The site on this target, an HTH domain-containing protein from Pseudomonadota, posed a problem of mixed chemistry. Hydrophobic side chains on its helices lay beside acids, bases and exposed backbone, so a binder had to cover nonpolar surface while accommodating polar groups. The starting design was a three-helix minibinder of 66 residues.

Target sequence: MKRIEIEVVNPKQEQAHLLNWASNLDKGHKGKAATPKLRFASYKVLHSMLTEKRMALLEYVANNQGLSIRQLAIELERDYKNVYDDVQRLMSIGLIEVQNATLYVPYDEIDIRKTLRASV

Starting binder: DEDGAVTRILERIFDVIENGDDDEEFERLLAELSRALEDSEGPEPVEEVLQELRVFQANRREMRRQ

A model of the two together, with the target as the first chain:
Amino acid sequence: MKRIEIEVVNPKQEQAHLLNWASNLDKGHKGKAATPKLRFASYKVLHSMLTEKRMALLEYVANNQGLSIRQLAIELERDYKNVYDDVQRLMSIGLIEVQNATLYVPYDEIDIRKTLRASV
Amino acid sequence: DEDGAVTRILERIFDVIENGDDDEEFERLLAELSRALEDSEGPEPVEEVLQELRVFQANRREMRRQ
């Protein structure tokens, strides 16, 4: 079972983490393997990228892999241009991939996590 | 094998992301980063690092649309 964790992070802090990782790598230190994560810069960005229609499209593709974008639009009874845009957005964040001109979802499960109580 | 090579490339990538309009330079820097990571013997899959940076760019672009 492949799982991707979705979280909202402070983008400046994430940038600093990546630069620190790069510095350690340049010094010859090995980093730890990390689980796949999709990191949004804010709740507003998360909501605007993962709309209700896009989540429904994603679920459909996950259960009906091997469709072209045009076939997907026919199956969903949606306008081709809108489906194309939704697919492109989901590809830009790695939730849909293309192989041999057909669509698939590389994950079995999405885990959306929000920490409410700050850790000290 | 250059001291600071990955750090330097990554700093340039973040600068391009912040400025927002140069997809050609972004892709060129990702290719440069990919080569540097393959040479470093790091444990991270190169493709996952590149995807994280593409997501970082996507976040910045979406924030601009708002």
């Amino acid at each position: 079972m492949k799982r991707i964790e979705i979280e909202v992070v402070n983008p400046k802090q994430e940038q600093a983490h990546l630069l620190n990782w790069a510095s350690n790598l340049d010094k010859g230190h090995k980093g730890k393997a990390a689980t796949p994560k999709l990191r949004f810069a804010s709740y507003k960005v998360l909501h605007s990228m993962l709309t209700e229609k896009r989540m429904a499209l994603l679920e459909y593709v996950a259960n009906n892999q091997g469709l072209s974008i045009r076939q997907l639009a026919i199956e969903l009874e949606r306008d081709y241009k809108n489906v194309y845009d939704d697919v492109q957005r989901l590809m830009s964040i790695g939730l849909i991939e293309v192989q041999n001109a057909t669509l698939y979802v590389p994950y079995d499960e999405i885990d959306i996590r929000k920490t409410l109580r700050a850790s000290v | 094998d250059e001291d600071g090579a990955v750090t330097r490339i990554l700093e340039r990538i973040f600068d391009v992301i912040e400025n927002g309009d140069d997809d050609e330079e972004f892709e060129r820097l990702l290719a440069e980063l990919s080569r540097a990571l393959e040479d470093s013997e790091g444990p991270e899959p190169v493709e996952e690092v590149l995807q994280e940076l593409r997501v970082f760019q996507a976040n910045r672009r979406e924030m601009r649309r708002q």

All structures and changes in binding came from computational evaluation of predicted interfaces, not from measurement. Each candidate was compared with the baseline, the best design up to that point.

## Candidate 1: position 60

R60Y, in the binder's third helix, was strongly disfavored by the calculation. Arg60 had no stable contact, whereas tyrosine packed against target Pro11 and Ala41. However, binder Val55 lost target Ile93 and binder Phe56 lost target Gln15, suggesting that the ring fitted at the expense of existing packing.

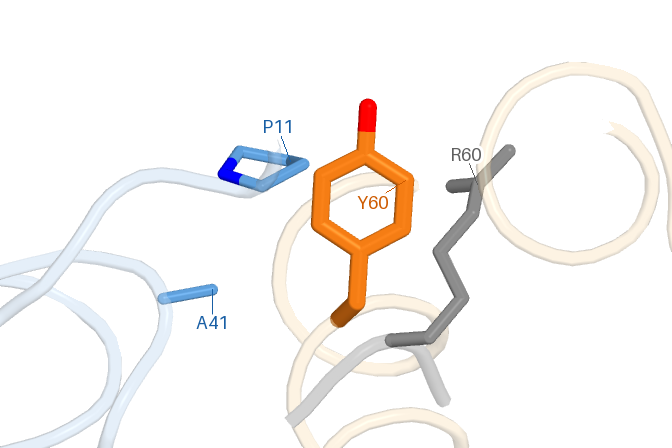
R60Y beside target Pro11 and Ala41, with the old side chain gray, the new one orange and target residues blue. Each close-up shows one of several predicted models, with close polar atoms joined by dashes; the text follows the consensus of the predictions, so the two can differ.

## Candidate 2: position 54

R54K was predicted to be neutral. Both side chains kept a positive charge on helix 3 and only grazed target Ser92, so little appeared to be at stake. The baseline was unchanged.

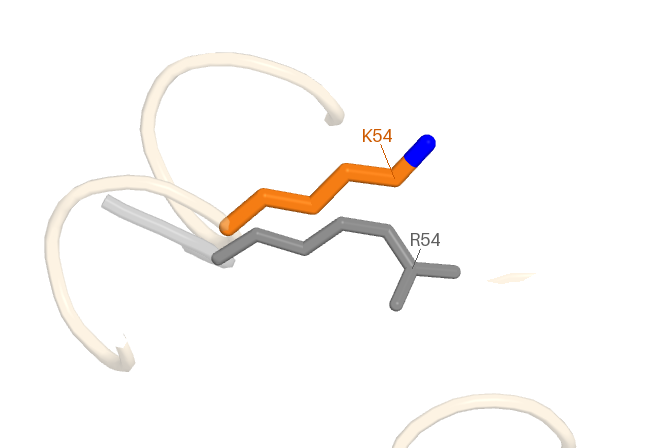
R54K, with no target residue close enough to draw.

## Candidate 3: positions 53, 58 and 65

L53F/A58N/R65L was expected to reduce affinity sharply. On helix 3, Phe53 improved the contact with target Leu18, Asn58 only brushed target Met49, and Leu65 gave up arginine's contact with target Arg89. Binder Asn59 and Glu62 each lost a hydrogen bond. No single substitution could be blamed.

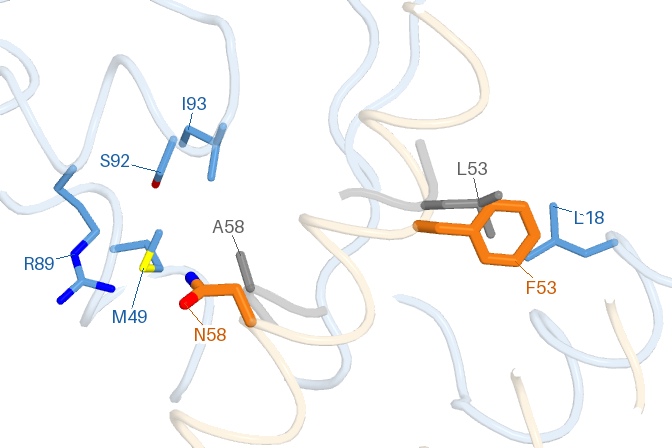
A58N and L53F with target Leu18, Met49, Arg89, Ser92 and Ile93.

## Candidate 4: positions 3 and 45

D3A/P45E was superior by the score and became the baseline. Neither position, in the N-terminal loop and helix 3 respectively, touched the target consistently before or after, so the contacts did not explain the gain.

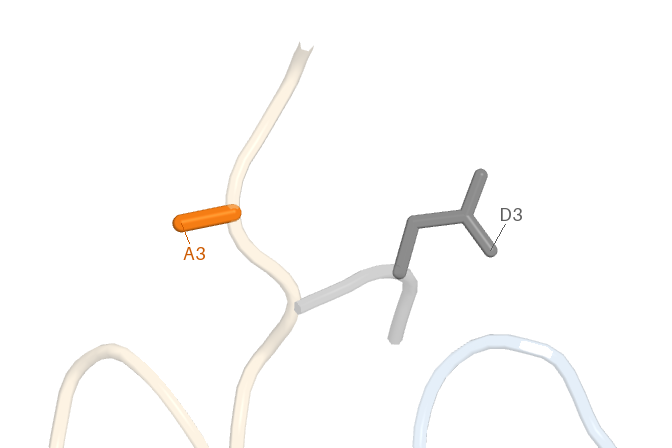
D3A, with the old binder laid onto the new pose and no target residue close enough to draw.

## Candidate 5: position 62

E62D was predicted to be highly deleterious. Late in helix 3, Glu62 had packed against target Val45, Ser48 and Met49, hydrogen-bonded to Ser48 and formed a salt bridge with Arg89. Aspartate, one methylene shorter, kept only the salt bridge. Charge alone was apparently insufficient.

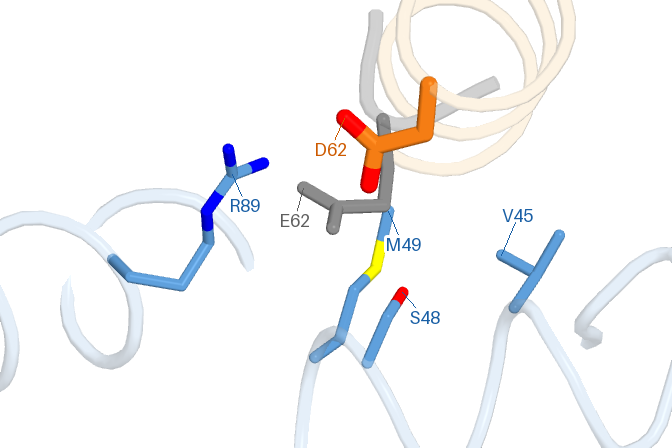
E62D with target Val45, Ser48, Met49 and Arg89.

## Candidate 6: positions 42, 51 and 52

The calculation favored G42H/Q51R/E52R, which was carried forward. Where glycine had made no contact, His42 in the loop before helix 3 rested against target Gly31 and Lys32, hydrogen-bonding to the Gly31 backbone. On helix 3, Arg51 replaced a marginal contact with a hydrogen bond to the backbone of target Lys37.

Arg52 bonded to the backbone of target Thr35. Reversing this charge removed a likely repulsion from target Glu14, but turned a salt bridge with target Arg39 into a like-charge encounter. The new backbone bonds may have outweighed that cost, although the credit belonged to the set.

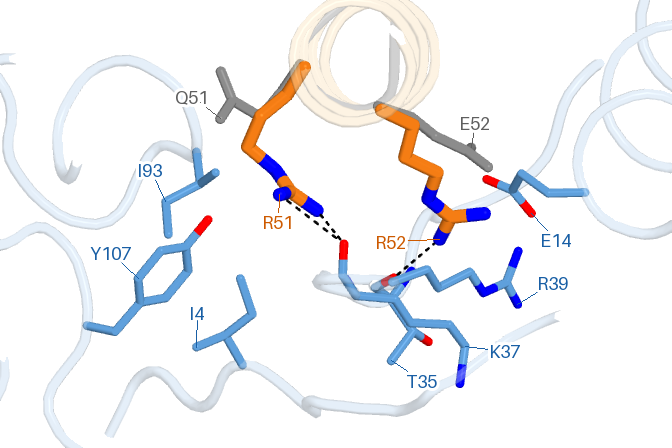
E52R and Q51R with target Ile4, Glu14, Thr35, Lys37, Arg39, Ile93 and Tyr107.

## Candidate 7: position 62

E62Q was markedly inferior by the score. Glutamine preserved the length but not the charge: the salt bridge to target Arg89 disappeared, and the side chain merely skimmed target Val45 and Ser48. Taken with the aspartate result, this implied a need for both reach and negative charge.

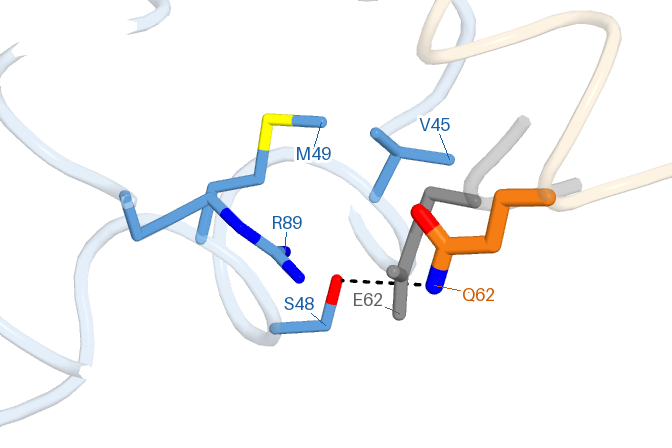
E62Q with target Val45, Ser48, Met49 and Arg89.

## Candidate 8: position 14

For F14L, the predicted effect was strongly deleterious. Phe14, in helix 1, had covered target Gln15, Leu18 and Leu19. Leucine no longer reached Leu18, probably leaving that hydrophobic patch less well buried. Binder Arg52 also exchanged its contacts with target Thr35 and Lys37 for Glu14 and Arg39.

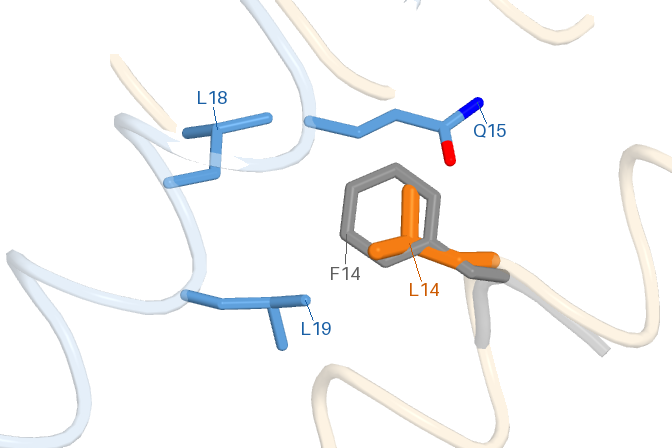
F14L with target Gln15, Leu18 and Leu19.

## Candidate 9: positions 6, 14 and 60

V6I/F14L/R60Y was disfavored by the calculation. In helix 1, Ile6 added target Leu25 to valine's contacts, while Leu14 again missed target Leu18. Tyr60 packed against target Pro11. The penalty was milder than for F14L alone, a reminder that substitutions need to be judged in context.

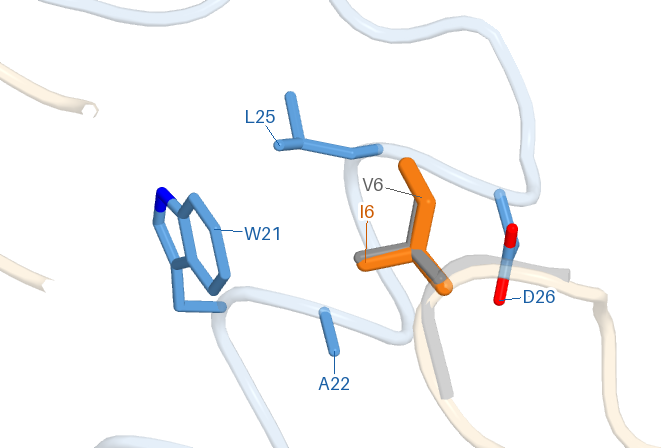
V6I with target Trp21, Ala22, Leu25 and Asp26.

## Candidate 10: position 58

A58I was expected to enhance affinity and gave the next baseline. From helix 3, alanine had scarcely reached target Met49, Ser92 and Ile93. The larger isoleucine packed against Met49, plausibly filling a hydrophobic gap. Neighboring contacts shifted too: binder Glu48 gained a salt bridge with target Arg39, and binder Arg51 moved from target Lys37 to Leu38 and the Ile93 backbone.

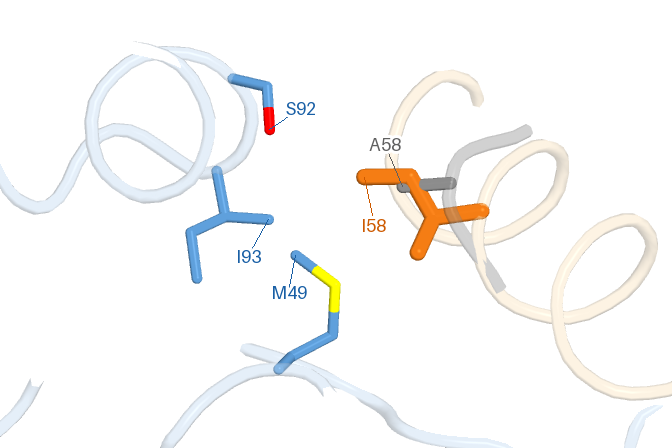
A58I with target Met49, Ser92 and Ile93.

## Candidate 11: positions 11 and 45

E11D/E45K was far inferior by the score. Position 11, in helix 1, only grazed target Leu19 with either acid. Binder Glu45, by now well engaged, had hydrogen-bonded to target Trp21 and the Lys32 backbone while packing along that loop. Lysine retained packing against target Trp21 and Ala34 but neither bond.

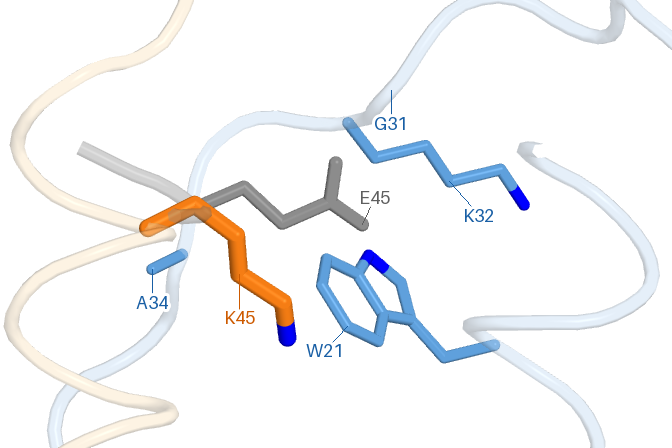
E45K with target Trp21, Gly31, Lys32 and Ala34.

## Candidate 12: position 45

E45K alone was also strongly disfavored by the calculation, so E11D was not needed for a large loss. The same two hydrogen bonds vanished, as did the salt bridge from binder Glu48 to target Arg39. Lysine cannot accept hydrogen bonds as a carboxylate does, and its charge probably suited this lysine-rich target loop poorly.

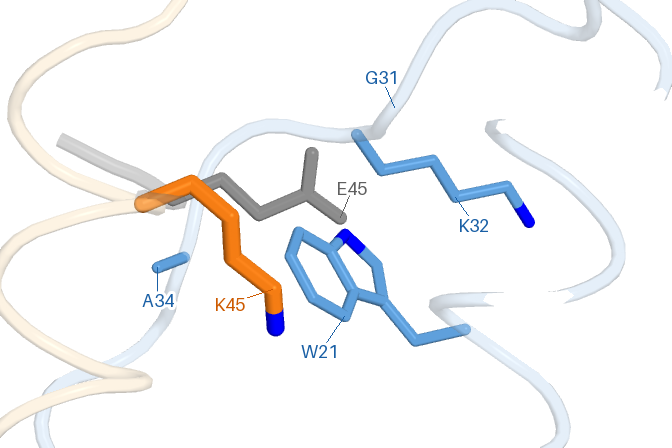
E45K as a single substitution, with target Trp21, Gly31, Lys32 and Ala34.

## Candidate 13: positions 51 and 62

A large reduction in affinity was expected for R51E/E62K. Both charge reversals left their side chains without stable partners. Arg51 had packed against target Leu38 and donated hydrogen bonds to Tyr107 and the Ile93 backbone, a role closed to a carboxylate. Lys62 could not replace glutamate's salt bridge to target Arg89. Their separate costs remained unresolved.

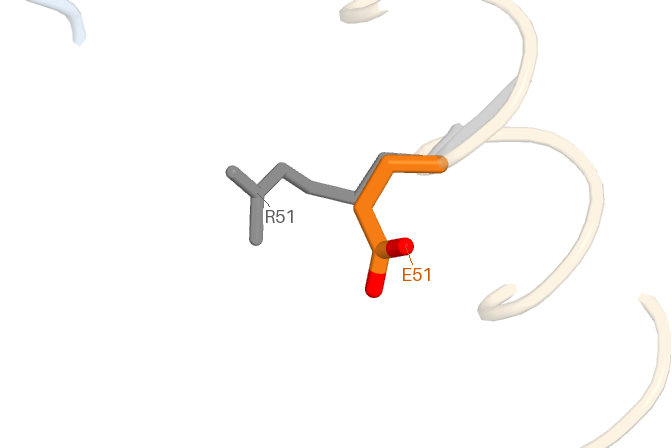
R51E, with the old binder laid onto the new pose and no target residue close enough to draw.

## Candidate 14: positions 6, 14 and 45

V6I/F14Y/E45D was predicted to be very deleterious. Ile6 traded target Trp21 for Leu25, and Tyr14, though aromatic, lost target Leu18. Asp45 contacted target Ala33 and the Ala34 backbone but lost Trp21, perhaps for lack of reach. Any of the three could have contributed.

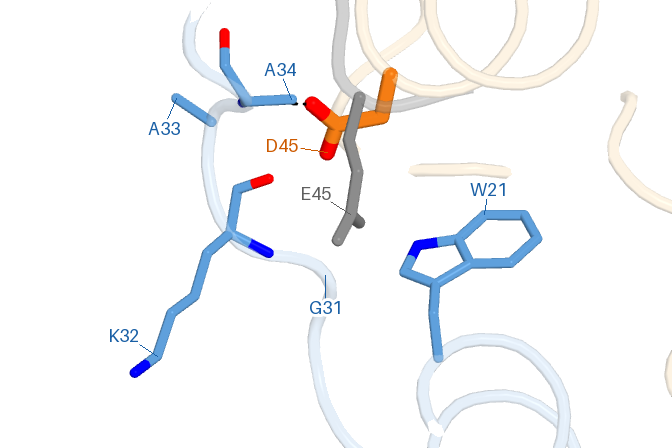
E45D with target Trp21, Gly31, Lys32, Ala33 and Ala34.

## Candidate 15: position 52

R52Q was inferior by the score. Glutamine kept the packing against target Leu18 and replaced the like-charge approach to target Arg39 with a hydrogen bond. However, arginine's salt bridge to target Glu14 was lost, along with the one from binder Glu48 to Arg39. These ion pairs seemed to matter more than the relieved repulsion.

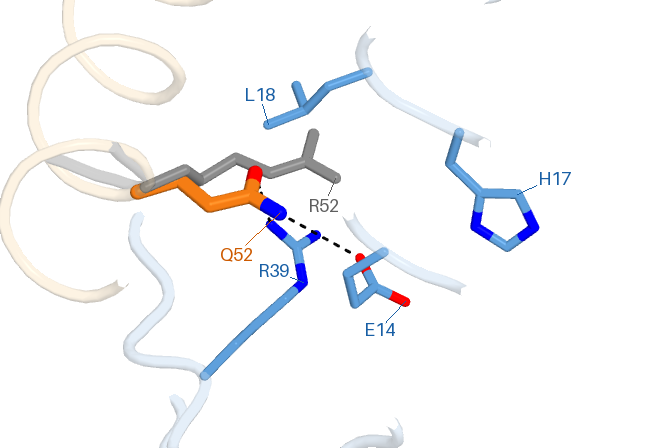
R52Q with target Glu14, His17, Leu18 and Arg39.

## Candidate 16: positions 14 and 48

The calculation heavily disfavored F14S/E48Q. Small, polar Ser14 abandoned target Leu18 and Leu19 and hardly reached Gln15. On helix 3, Gln48 kept glutamate's hydrogen bond to the target Lys37 backbone but lost the salt bridge with Arg39. Both losses were plausible causes.

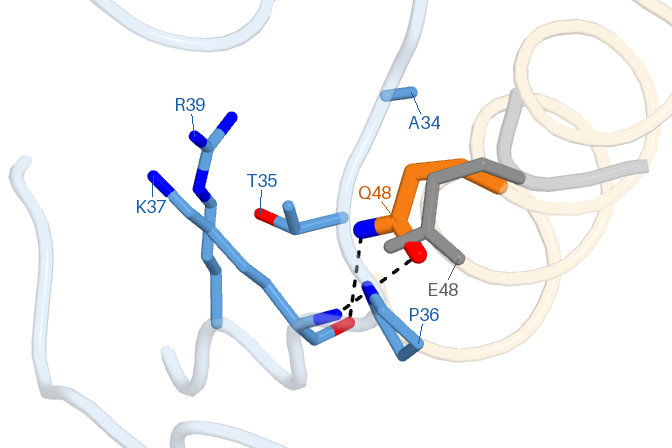
E48Q with target Ala34, Thr35, Pro36, Lys37 and Arg39.

## What the target asked of a binder

The best design was candidate 10, carrying D3A/G42H/P45E/Q51R/E52R/A58I. It was far superior to the start by the score, and its interface was predicted with confidence.

Final binder: DEAGAVTRILERIFDVIENGDDDEEFERLLAELSRALEDSEHPEEVEEVLRRLRVFQINRREMRRQ

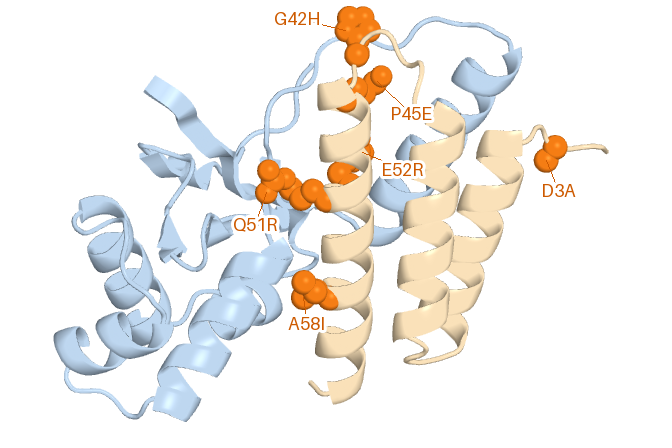
The final complex, with the target pale blue, the binder pale orange and side chains that differ from the start as orange spheres.

The predictions favored hydrophobic side chains fitted to the target's helices: binder Phe14 over target Leu18 and Leu19, and binder Ile58 against target Met49. Binder Leu10, Leu37, Val49, Val55 and Phe56 supplied further packing, while Thr7 and Asn59 supplied hydrogen bonds, though none of these was varied.

Around that packing, the predictions favored long charged side chains. Binder Glu62 paired with target Arg89, binder Glu45 accepted hydrogen bonds from target Trp21 and the Lys32 backbone, and binder Arg52 paired with target Glu14. Binder His42, Glu48 and Arg51 also engaged the target backbone, but were never tested singly.

The changes to avoid, by these calculations, were shortening or neutralizing Glu62, reversing the charge of Glu45, replacing Arg52 with glutamine, uncovering target Leu18 at binder position 14, and placing tyrosine at binder position 60.